Designing a Minibinder for a SnoaL-like Domain

How does a small protein grip a surface that offers aromatic rings and greasy side chains, yet sets amides and acidic groups among them? Grease wants grease, but each polar group that gets covered wants a partner. That is the problem posed by our target, a bacterial SnoaL-like domain-containing protein. Every structure and every outcome below is computed; nothing here has been measured at the bench.

Target sequence: MTHPLKLTWETYTASWKAATPTEKQTLFAQSLDPQCVYNDPNVAAQGWRELTAYMEAFHQQVPGGHFQTKTFVSHHQQSMATWNMLDGNGQVIGEGTSYGKYNDQGKLVAMTGFFAAA
Starting binder sequence: SKLLKLAIALLVLKNSKNPKDKKKFEYFYDYLKKHFPFFSMVFSHAKKKYTLKEALKILEEFEKKIKKKQ

The two are predicted to dock like this:
């Protein structure tokens, strides 16, 4: 039986692969609070519009780029996931870890990625 | 994947003892980190694969492409 927070996390993860802003927003509506905050070593993005812009910049640099969850654990409306980053040909080109925080509706309010930043 | 290829080439230059290669490493690393949001992660994933000659050729080809956009 798949945990509800894992389903939310996978819906959010799929939004990185979605080809258009409209497809991303459909997935955001299912998984993200409109006031969510995304952080990684390179950026802080507030809300869906800023996150979409960052995802589009990523796709311009890595066409077809996306993520696949390797491990997922959760408790107390929080999660920790490990993942691979893949290019459009399915080659693994990076990896990292992400923390997620969820609201009472089970939607993500914070997504924080940790990976090498030199 | 062009980004991974560049990251591998830079890793080869990072390991070179030649001061000119180290200077080229710093130039391209700073450029790629600035222009590619996930470059540091891709670089940390890279494993040494090319010879120094191949790495220099890859970076030379890349530099030509970025100058062509002027």
């Amino acid at each position: 039986m798949t945990h509800p927070l894992k389903l939310t996390w996978e819906t959010y993860t799929a939004s990185w692969k979605a080809a258009t802003p409209t497809e991303k927003q459909t997935l955001f509506a299912q998984s993200l609070d409109p006031q969510c905050v995304y952080n990684d070593p390179n950026v802080a993005a507030q809300g869906w519009r800023e996150l979409t812009a960052y995802m589009e910049a990523f796709h311009q640099q890595v066409p077809g780029g996306h993520f696949q969850t390797k491990t997922f654990v959760s408790h107390h409306q929080q999660s920790m996931a490990t993942w691979n980053m893949l290019d459009g040909n399915g080659q693994v080109i990076g990896e990292g870890t992400s923390y997620g925080k969820y609201n009472d509706q089970g939607k993500l309010v914070a997504m924080t990625g940790f990976f090498a930043a030199a | 994947s062009k980004l991974l290829k560049l990251a591998i080439a830079l890793l080869v230059l990072k390991n070179s003892k030649n001061p000119k290669d180290k200077k080229k490493f710093e130039y391209f690393y700073d450029y790629l980190k600035k222009h590619f949001p996930f470059f540091s992660m891709v670089f940390s994933h890279a494993k040494k694969k090319y010879t120094l000659k191949e790495a220099l050729k890859i970076l030379e080809e890349f530099e030509k492409k970025i100058k062509k956009k002027q």

On the target, Tyr54, Phe58, Trp83, Met85 and Phe115 supply the grease, while Asn42, Gln61, Asp87 and Glu95 supply the polar groups. The starting binder, 70 residues long, sets Phe38 and Met41 of its third helix against the greasy side chains. Its His45 hydrogen-bonds to the target's Glu95, and its Pro37, in a loop, touches Tyr54. This is our first working design. Each candidate changes three residues at once, so keep asking which change matters.

1. Does the candidate with phenylalanine in place of Leu4, Pro37 and His45 still hold onto the target as well as before? Prediction: yes, and better, so it becomes the working design. In the loop, Phe37 reaches the target's Asn42, Ala57, Phe58 and Gln61 as well as Tyr54. On helix 1, Phe4 adds Gln91 to Ile93. On helix 3, residue 45 gives up its hydrogen bonds but still packs on Val92 through Glu95. Broader aromatic contact probably helps, though the three shares can't be separated.

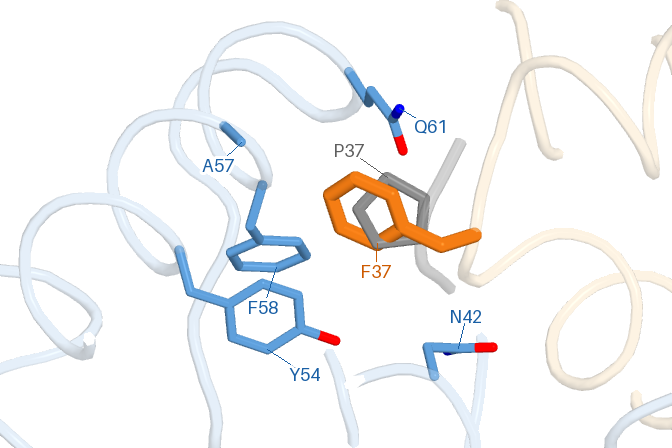
Phenylalanine in place of Pro37, with the old side chain gray, the new one orange, and the target's Asn42, Tyr54, Ala57, Phe58 and Gln61 blue. Dashes in these pictures mark polar contacts in a single prediction; the text counts only contacts that most of the models share.

2. Explain whether valine in place of Phe4, leucine in place of Phe38 and isoleucine in place of Phe45 together gain or lose predicted affinity. Prediction: affinity falls sharply, and the working design stays. Val4 loses the target's Gln91. Leu38 keeps Phe58 but loses Tyr54, Met85 and Phe115, while gaining a backbone hydrogen bond to Gln61. Ile45 keeps all its neighbors. Lost aromatic contact is a likely reason, but no single change can be blamed.

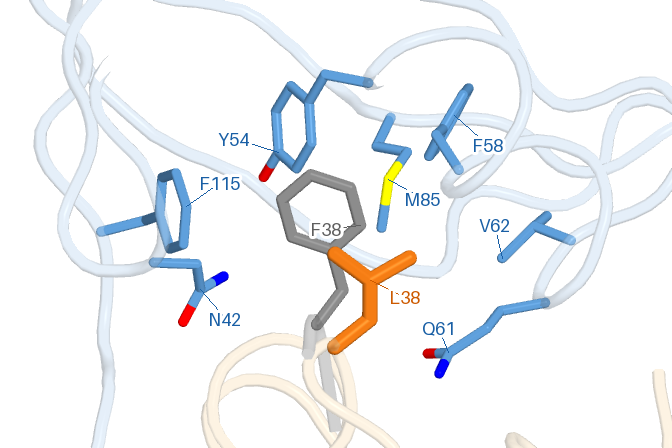
Leucine in place of Phe38, near the target's Tyr54, Phe58, Met85 and Phe115.

3. Should we avoid alanine in place of Ser1, glutamate in place of Phe36 and tyrosine in place of Phe38? Prediction: yes, as a set; binding drops severely, and the working design stays. Before the changes, Ser1 meets the target's Asp87, Phe36 packs on Gln61, and Phe38 sits among Tyr54, Phe58, Met85 and Phe115. The candidate has no reliably modelled placement, so its new contacts are unknown. A charge at 36 may be costly where a ring had packed.

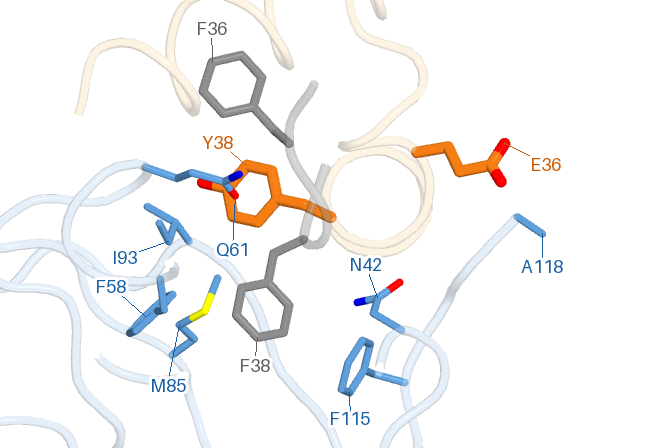
Tyrosine in place of Phe38 and glutamate in place of Phe36, laid onto the earlier pose, with the target's Phe58, Gln61, Met85 and Phe115.

4. Claim: with arginine in place of Ser40, isoleucine in place of Val42 and leucine in place of Phe45, the candidate and the working design bind about equally. True or false? Prediction: false; the candidate binds far worse and is set aside. All three residues lie on helix 3. Ser40 packs on the target's Ala117, Val42 only grazes Met85 and Ile93, and Phe45 covers Val92 through Glu95. The model gives no trustworthy replacement contacts. Arginine's bulk and charge may suit Ala117 poorly.

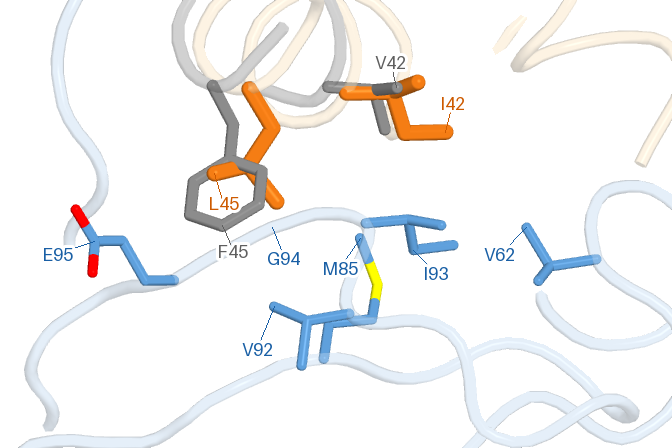
Leucine in place of Phe45 and isoleucine in place of Val42, near the target's Met85, Val92, Ile93, Gly94 and Glu95.

5. Does the candidate with tryptophan in place of Lys33, serine in place of Phe37 and leucine in place of Ser44 hold on as well as before? Prediction: no, it holds on much less well, and the working design stays. Lys33, on helix 2, hydrogen-bonds to the target's Ala118 backbone; Phe37 fills the space around Tyr54 and Phe58; Ser44 makes only slight contact with Ala116. The new arrangement can't be read with confidence. Serine is far smaller than phenylalanine, which plausibly leaves that greasy patch uncovered.

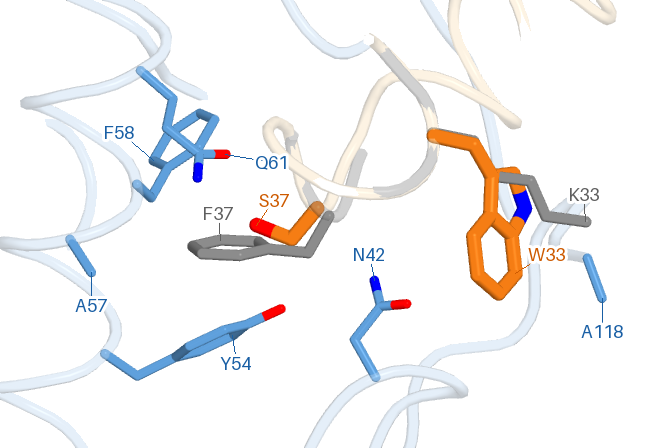
Serine in place of Phe37 and tryptophan in place of Lys33, laid onto the earlier pose, with the target's Tyr54, Phe58, Gln61 and Ala118.

6. Explain whether asparagine in place of Phe36, leucine in place of Phe37 and threonine in place of Phe38 gain or lose predicted affinity. Prediction: they lose a great deal, and the working design stands. Three neighboring rings vanish together, the ones that touch the target's Gln61, Tyr54, Ala57, Phe58, Met85 and Phe115. What replaces those contacts is not reliably predicted. Losing so much aromatic surface is a reasonable explanation, although leucine at least remains greasy.

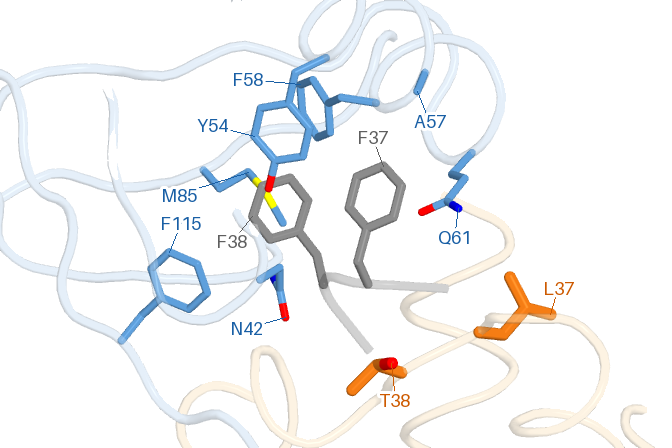
Threonine in place of Phe38 and leucine in place of Phe37, laid onto the earlier pose, with the target's Tyr54, Phe58, Gln61, Met85 and Phe115.

7. Should glutamate in place of Lys33, tyrosine in place of Phe37 and glutamine in place of Phe45 be avoided? Prediction: yes, in this combination; binding drops steeply, and the working design is kept. Lys33 bonds to the target's Ala118 backbone, Phe37 packs around Tyr54, and Phe45 lies along Val92 to Glu95. No dependable pose shows what follows. Tyrosine keeps a ring at 37, so the polar glutamine at 45 or the reversed charge at 33 may matter more.

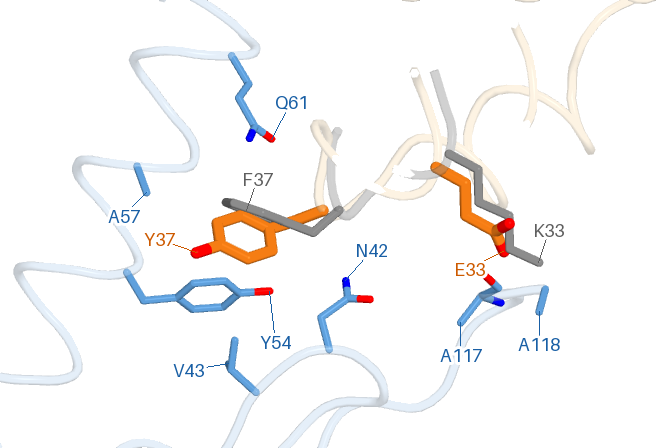
Tyrosine in place of Phe37 and glutamate in place of Lys33, near the target's Asn42, Tyr54, Gln61 and Ala118.

8. Claim: with tyrosine in place of Phe36, methionine in place of Lys47 and tyrosine in place of Phe62, the candidate and the working design bind about equally. True or false? Prediction: false; the candidate binds better and becomes the working design. Tyr36 still packs on the target's Gln61, while 47 and 62 have no steady target contact before or after. The gains lie elsewhere: Ser1 adds a hydrogen bond to Asp87, Val42 packs on Ile93, and Lys48 forms a salt bridge with Glu95. The contacts don't show which change brings these about.

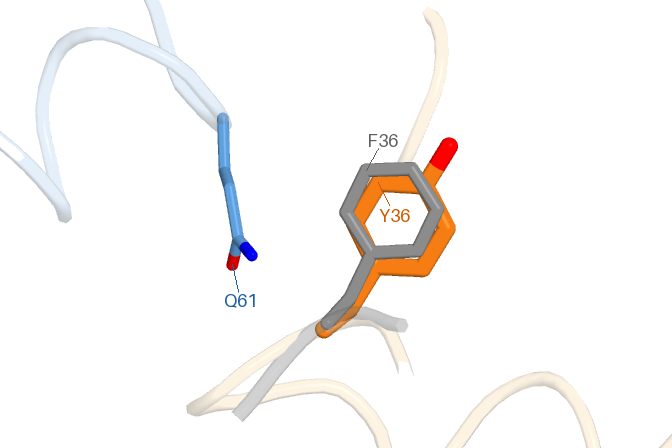
Tyrosine in place of Phe36, beside the target's Gln61.

9. Does the candidate with histidine in place of Phe38, aspartate in place of Met41 and tryptophan in place of Phe45 still hold on as well? Prediction: no, far less well, so the working design stays. Met41 packs on the target's Trp83, Met85, Gly94 and Phe115, and its backbone pairs with Ala116; Phe38 and Phe45 cover the ground on either side. The candidate's own contacts are uncertain. A charged aspartate among greasy side chains is a likely cost.

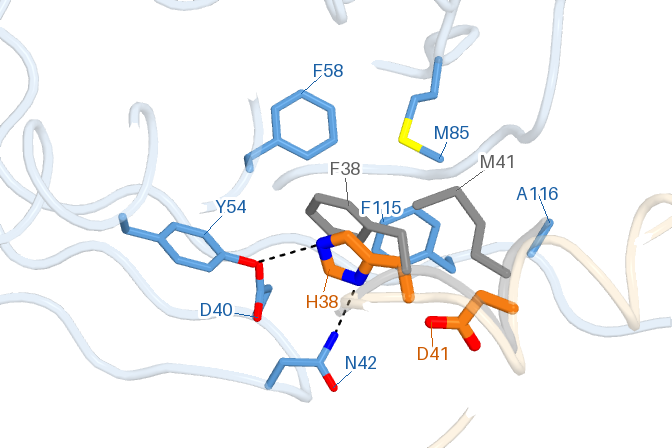
Histidine in place of Phe38 and aspartate in place of Met41, near the target's Tyr54, Phe58, Met85 and Phe115.

10. Explain whether histidine in place of Phe37, proline in place of Phe38 and glutamate in place of Phe45 gain or lose predicted affinity. Prediction: the loss is large, and the working design is unchanged. Three rings go, which had touched the target's Tyr54, Phe58 and Gln61, then Met85 and Phe115, then Val92 through Glu95. No settled pose replaces them. Glutamate at 45 would probably be repelled by the target's Glu95.

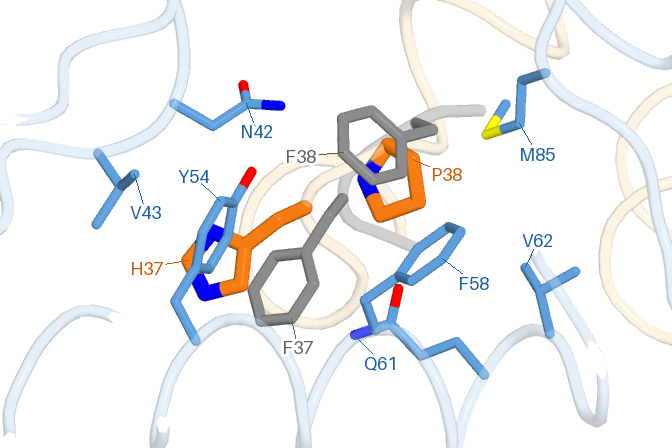
Histidine in place of Phe37 and proline in place of Phe38, near the target's Tyr54, Phe58, Gln61 and Met85.

11. Should proline in place of Phe37, phenylalanine in place of Met41 and isoleucine in place of Val42 be avoided? Prediction: yes, together; binding falls heavily, and the working design remains. Proline returns residue 37 to its starting identity, giving up a ring that packs on the target's Tyr54, Ala57, Phe58 and Gln61. Met41 and Val42 are swapped for other greasy residues, so greasiness alone may not be enough there. The new contacts can't be modelled with confidence.

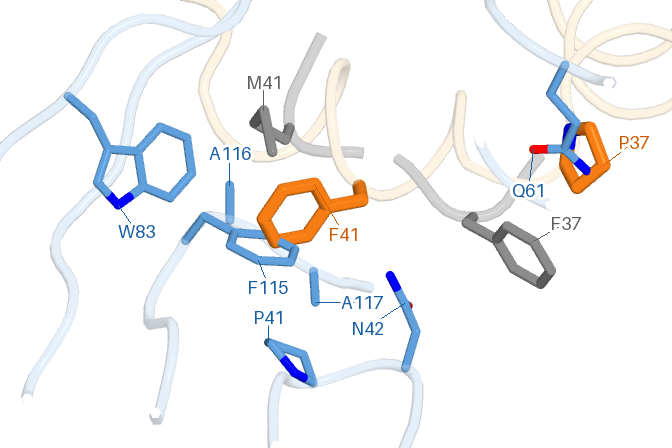
Phenylalanine in place of Met41 and proline in place of Phe37, laid onto the earlier pose, with the target's Asn42, Gln61, Trp83 and Phe115.

12. Claim: with histidine in place of Tyr36, phenylalanine in place of Ser40 and lysine in place of Met41, the candidate matches the working design. True or false? Prediction: false; it binds much worse and is dropped. Tyr36 packs on the target's Gln61, Ser40 on Ala117, and Met41 on Trp83, Met85, Gly94 and Phe115. Their successors have no clear placement. Lysine's charge probably fits poorly among those greasy neighbors.

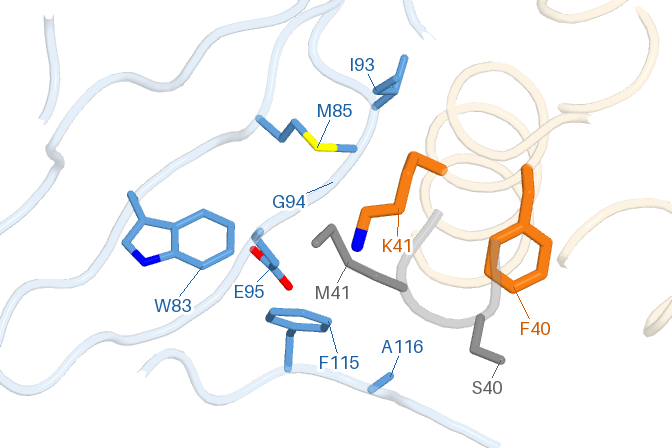
Lysine in place of Met41 and phenylalanine in place of Ser40, laid onto the earlier pose, with the target's Trp83, Met85, Phe115 and Ala116.

13. Does the candidate with glutamine in place of Tyr36, isoleucine in place of Phe38 and phenylalanine in place of Val42 hold on as well as before? Prediction: no, markedly less well; the working design stays. Two rings are lost, at the target's Gln61 and around Tyr54, Phe58, Met85 and Phe115, and one is added where Val42 packs on Ile93. The pose is too uncertain to follow. The added bulk at 42 may not fit.

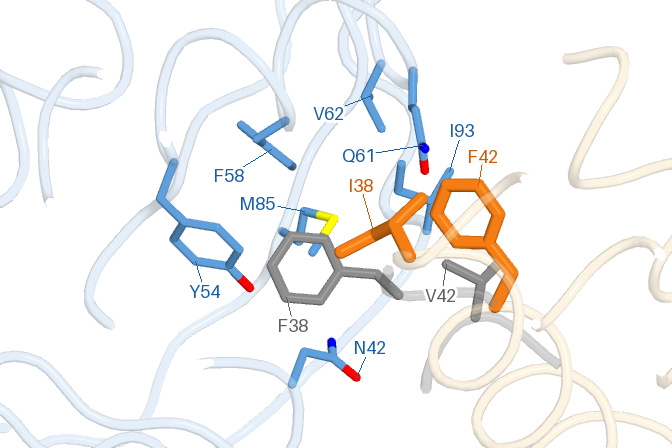
Isoleucine in place of Phe38 and phenylalanine in place of Val42, near the target's Tyr54, Phe58, Met85 and Ile93.

14. Explain whether isoleucine in place of Phe4, threonine in place of Lys33 and tyrosine in place of Phe38 gain or lose predicted affinity. Prediction: they lose much of it, and the working design holds its place. Phe4 packs on the target's Gln91 and Ile93, Lys33 on Ala118, and Phe38 on Tyr54, Phe58, Met85 and Phe115. No firm contacts emerge afterward. Tyrosine's added hydroxyl may sit badly among mostly greasy neighbors.

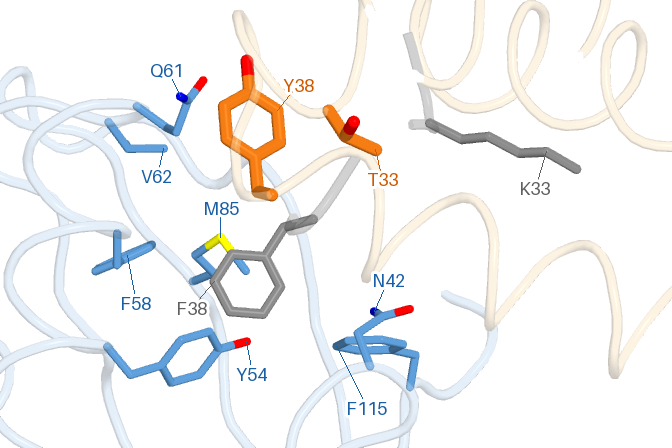
Tyrosine in place of Phe38 and threonine in place of Lys33, near the target's Tyr54, Phe58, Met85 and Phe115.

15. Should leucine in place of Lys33, phenylalanine in place of Met41 and threonine in place of Val42 be avoided? Prediction: yes, as a trio; binding drops by a wide margin, and the working design stays. Lys33 packs on the target's Ala118, Met41 on Trp83, Met85, Gly94 and Phe115, and Val42 on Ile93. The replacements can't be placed reliably. Threonine is more polar than valine, a possible penalty beside Ile93.

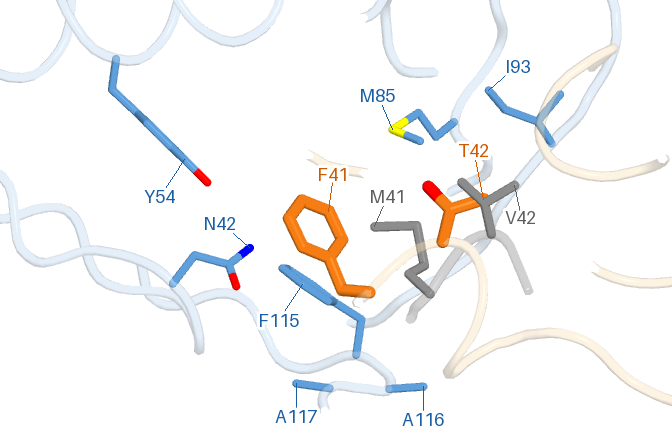
Phenylalanine in place of Met41 and threonine in place of Val42, laid onto the earlier pose, with the target's Met85, Ile93, Phe115 and Ala116.

16. Claim: with asparagine in place of His35, isoleucine in place of Tyr36 and tryptophan in place of Met41, binding is about equal. True or false? Prediction: false; the candidate binds far worse, and the working design stays. This time the contacts are legible. Asn35 and Ile36 only brush the target's Gln61. Trp41 keeps Phe115 but loses Trp83, Met85, Gly94 and the backbone pairing with Ala116. Tryptophan is probably too large for methionine's place.

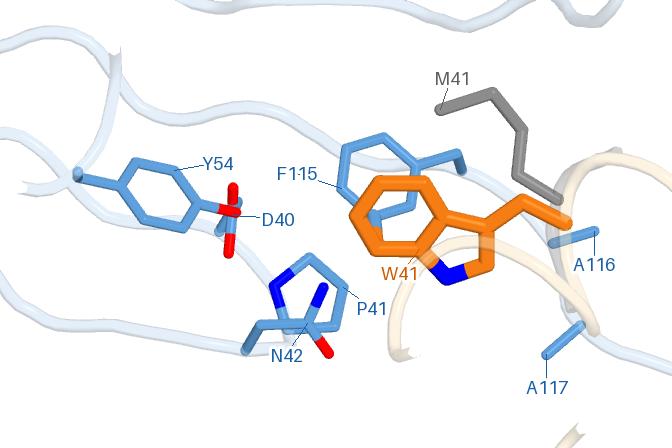
Tryptophan in place of Met41, near the target's Tyr54, Phe115, Ala116 and Ala117.

17. Does the candidate with phenylalanine in place of Tyr29, leucine in place of Phe38 and arginine in place of Lys48 hold on as well as before? Prediction: yes, and better; it becomes the working design. Phe29, on helix 2, now packs on the target's Ala118, and Arg48 keeps the salt bridge with Glu95. Leu38 again trades Tyr54, Met85 and Phe115 for a backbone hydrogen bond to Gln61. Ser40 and Ser44 gain contacts at Ala117 and Ala118, while Met41 loses Gly94 and its pairing with Ala116. These gains perhaps outweigh the losses; no one change earns the credit.

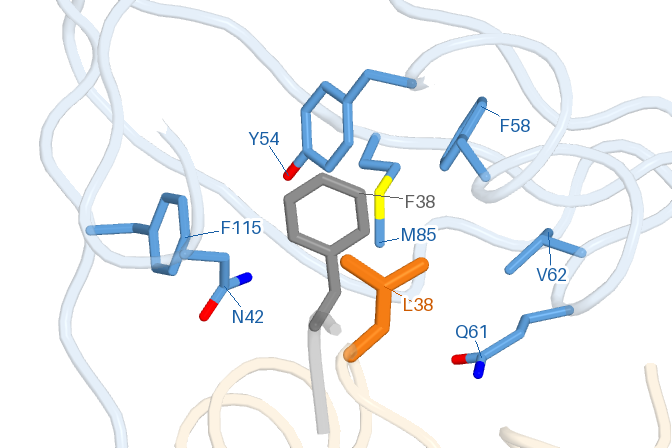
Leucine in place of Phe38, near the target's Tyr54, Phe58, Gln61, Met85 and Phe115.

18. Explain whether valine in place of Ser1, lysine in place of Arg48 and lysine in place of Ile58 gain or lose predicted affinity. Prediction: affinity falls sharply, and the working design stays. The whole pose shifts. Ser1's hydrogen bonds to the target's Asp87 disappear, as does the salt bridge from residue 48 to Glu95. Residue 58 touches nothing on the target either way. Valine's side chain can't hydrogen-bond, a likely part of the loss, but lysine made that salt bridge earlier, so its charge is not the explanation.

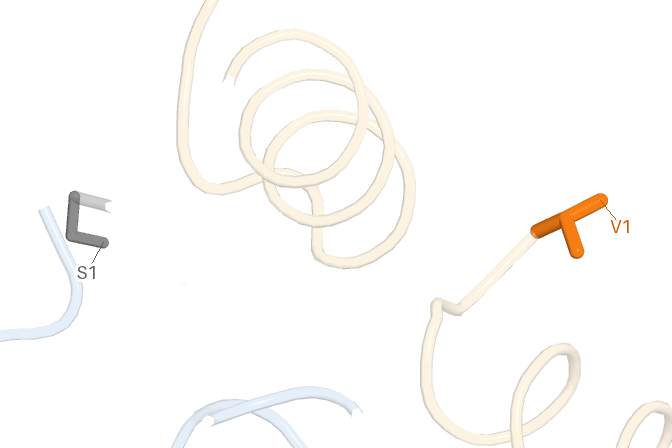
Valine in place of Ser1, with the old binder laid onto the new pose and no target residue close enough to be drawn.

The best design overall is therefore the candidate from question 17, predicted to bind far better than the start.

Final binder sequence: SKLFKLAIALLVLKNSKNPKDKKKFEYFFDYLKKHYFLFSMVFSFAMRKYTLKEALKILEEYEKKIKKKQ

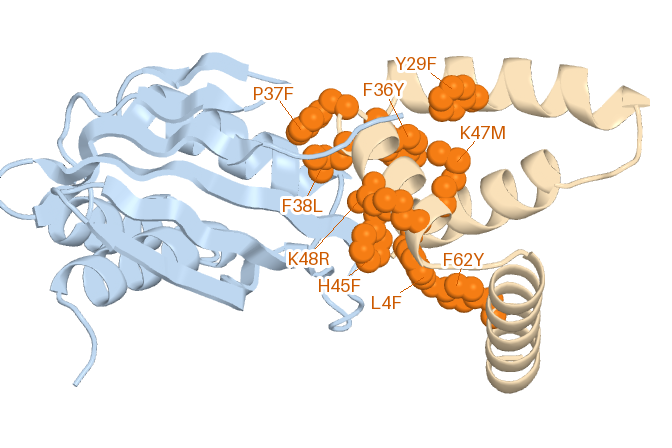
The whole final complex, target pale blue and binder pale orange, with side chains that differ from the start as orange spheres.

What does this target want from a binder? The predictions favor aromatic side chains at 4, 37 and 45, facing the target's Ile93, the Tyr54 and Phe58 patch, and the Val92 to Glu95 strand. At 36 they favor a ring against Gln61, either phenylalanine or tyrosine. At 41 methionine outlasts every substitute, charged or aromatic. Position 38 calls for grease, but its partners matter: leucine appears in one losing trio and one winning trio. Phenylalanine at 29 suits Ala118.

Small residues serve at 40, 42 and 44, near Ala117, Ala118 and Ile93. At the polar groups, keep Ser1 for Asp87 and a positive charge at 48 for Glu95. Be wary of charge at 36, 41 and 45, and of shrinking the rings at 4 and 37. Since changes always came in threes, treat each of these as a lead to be tested alone.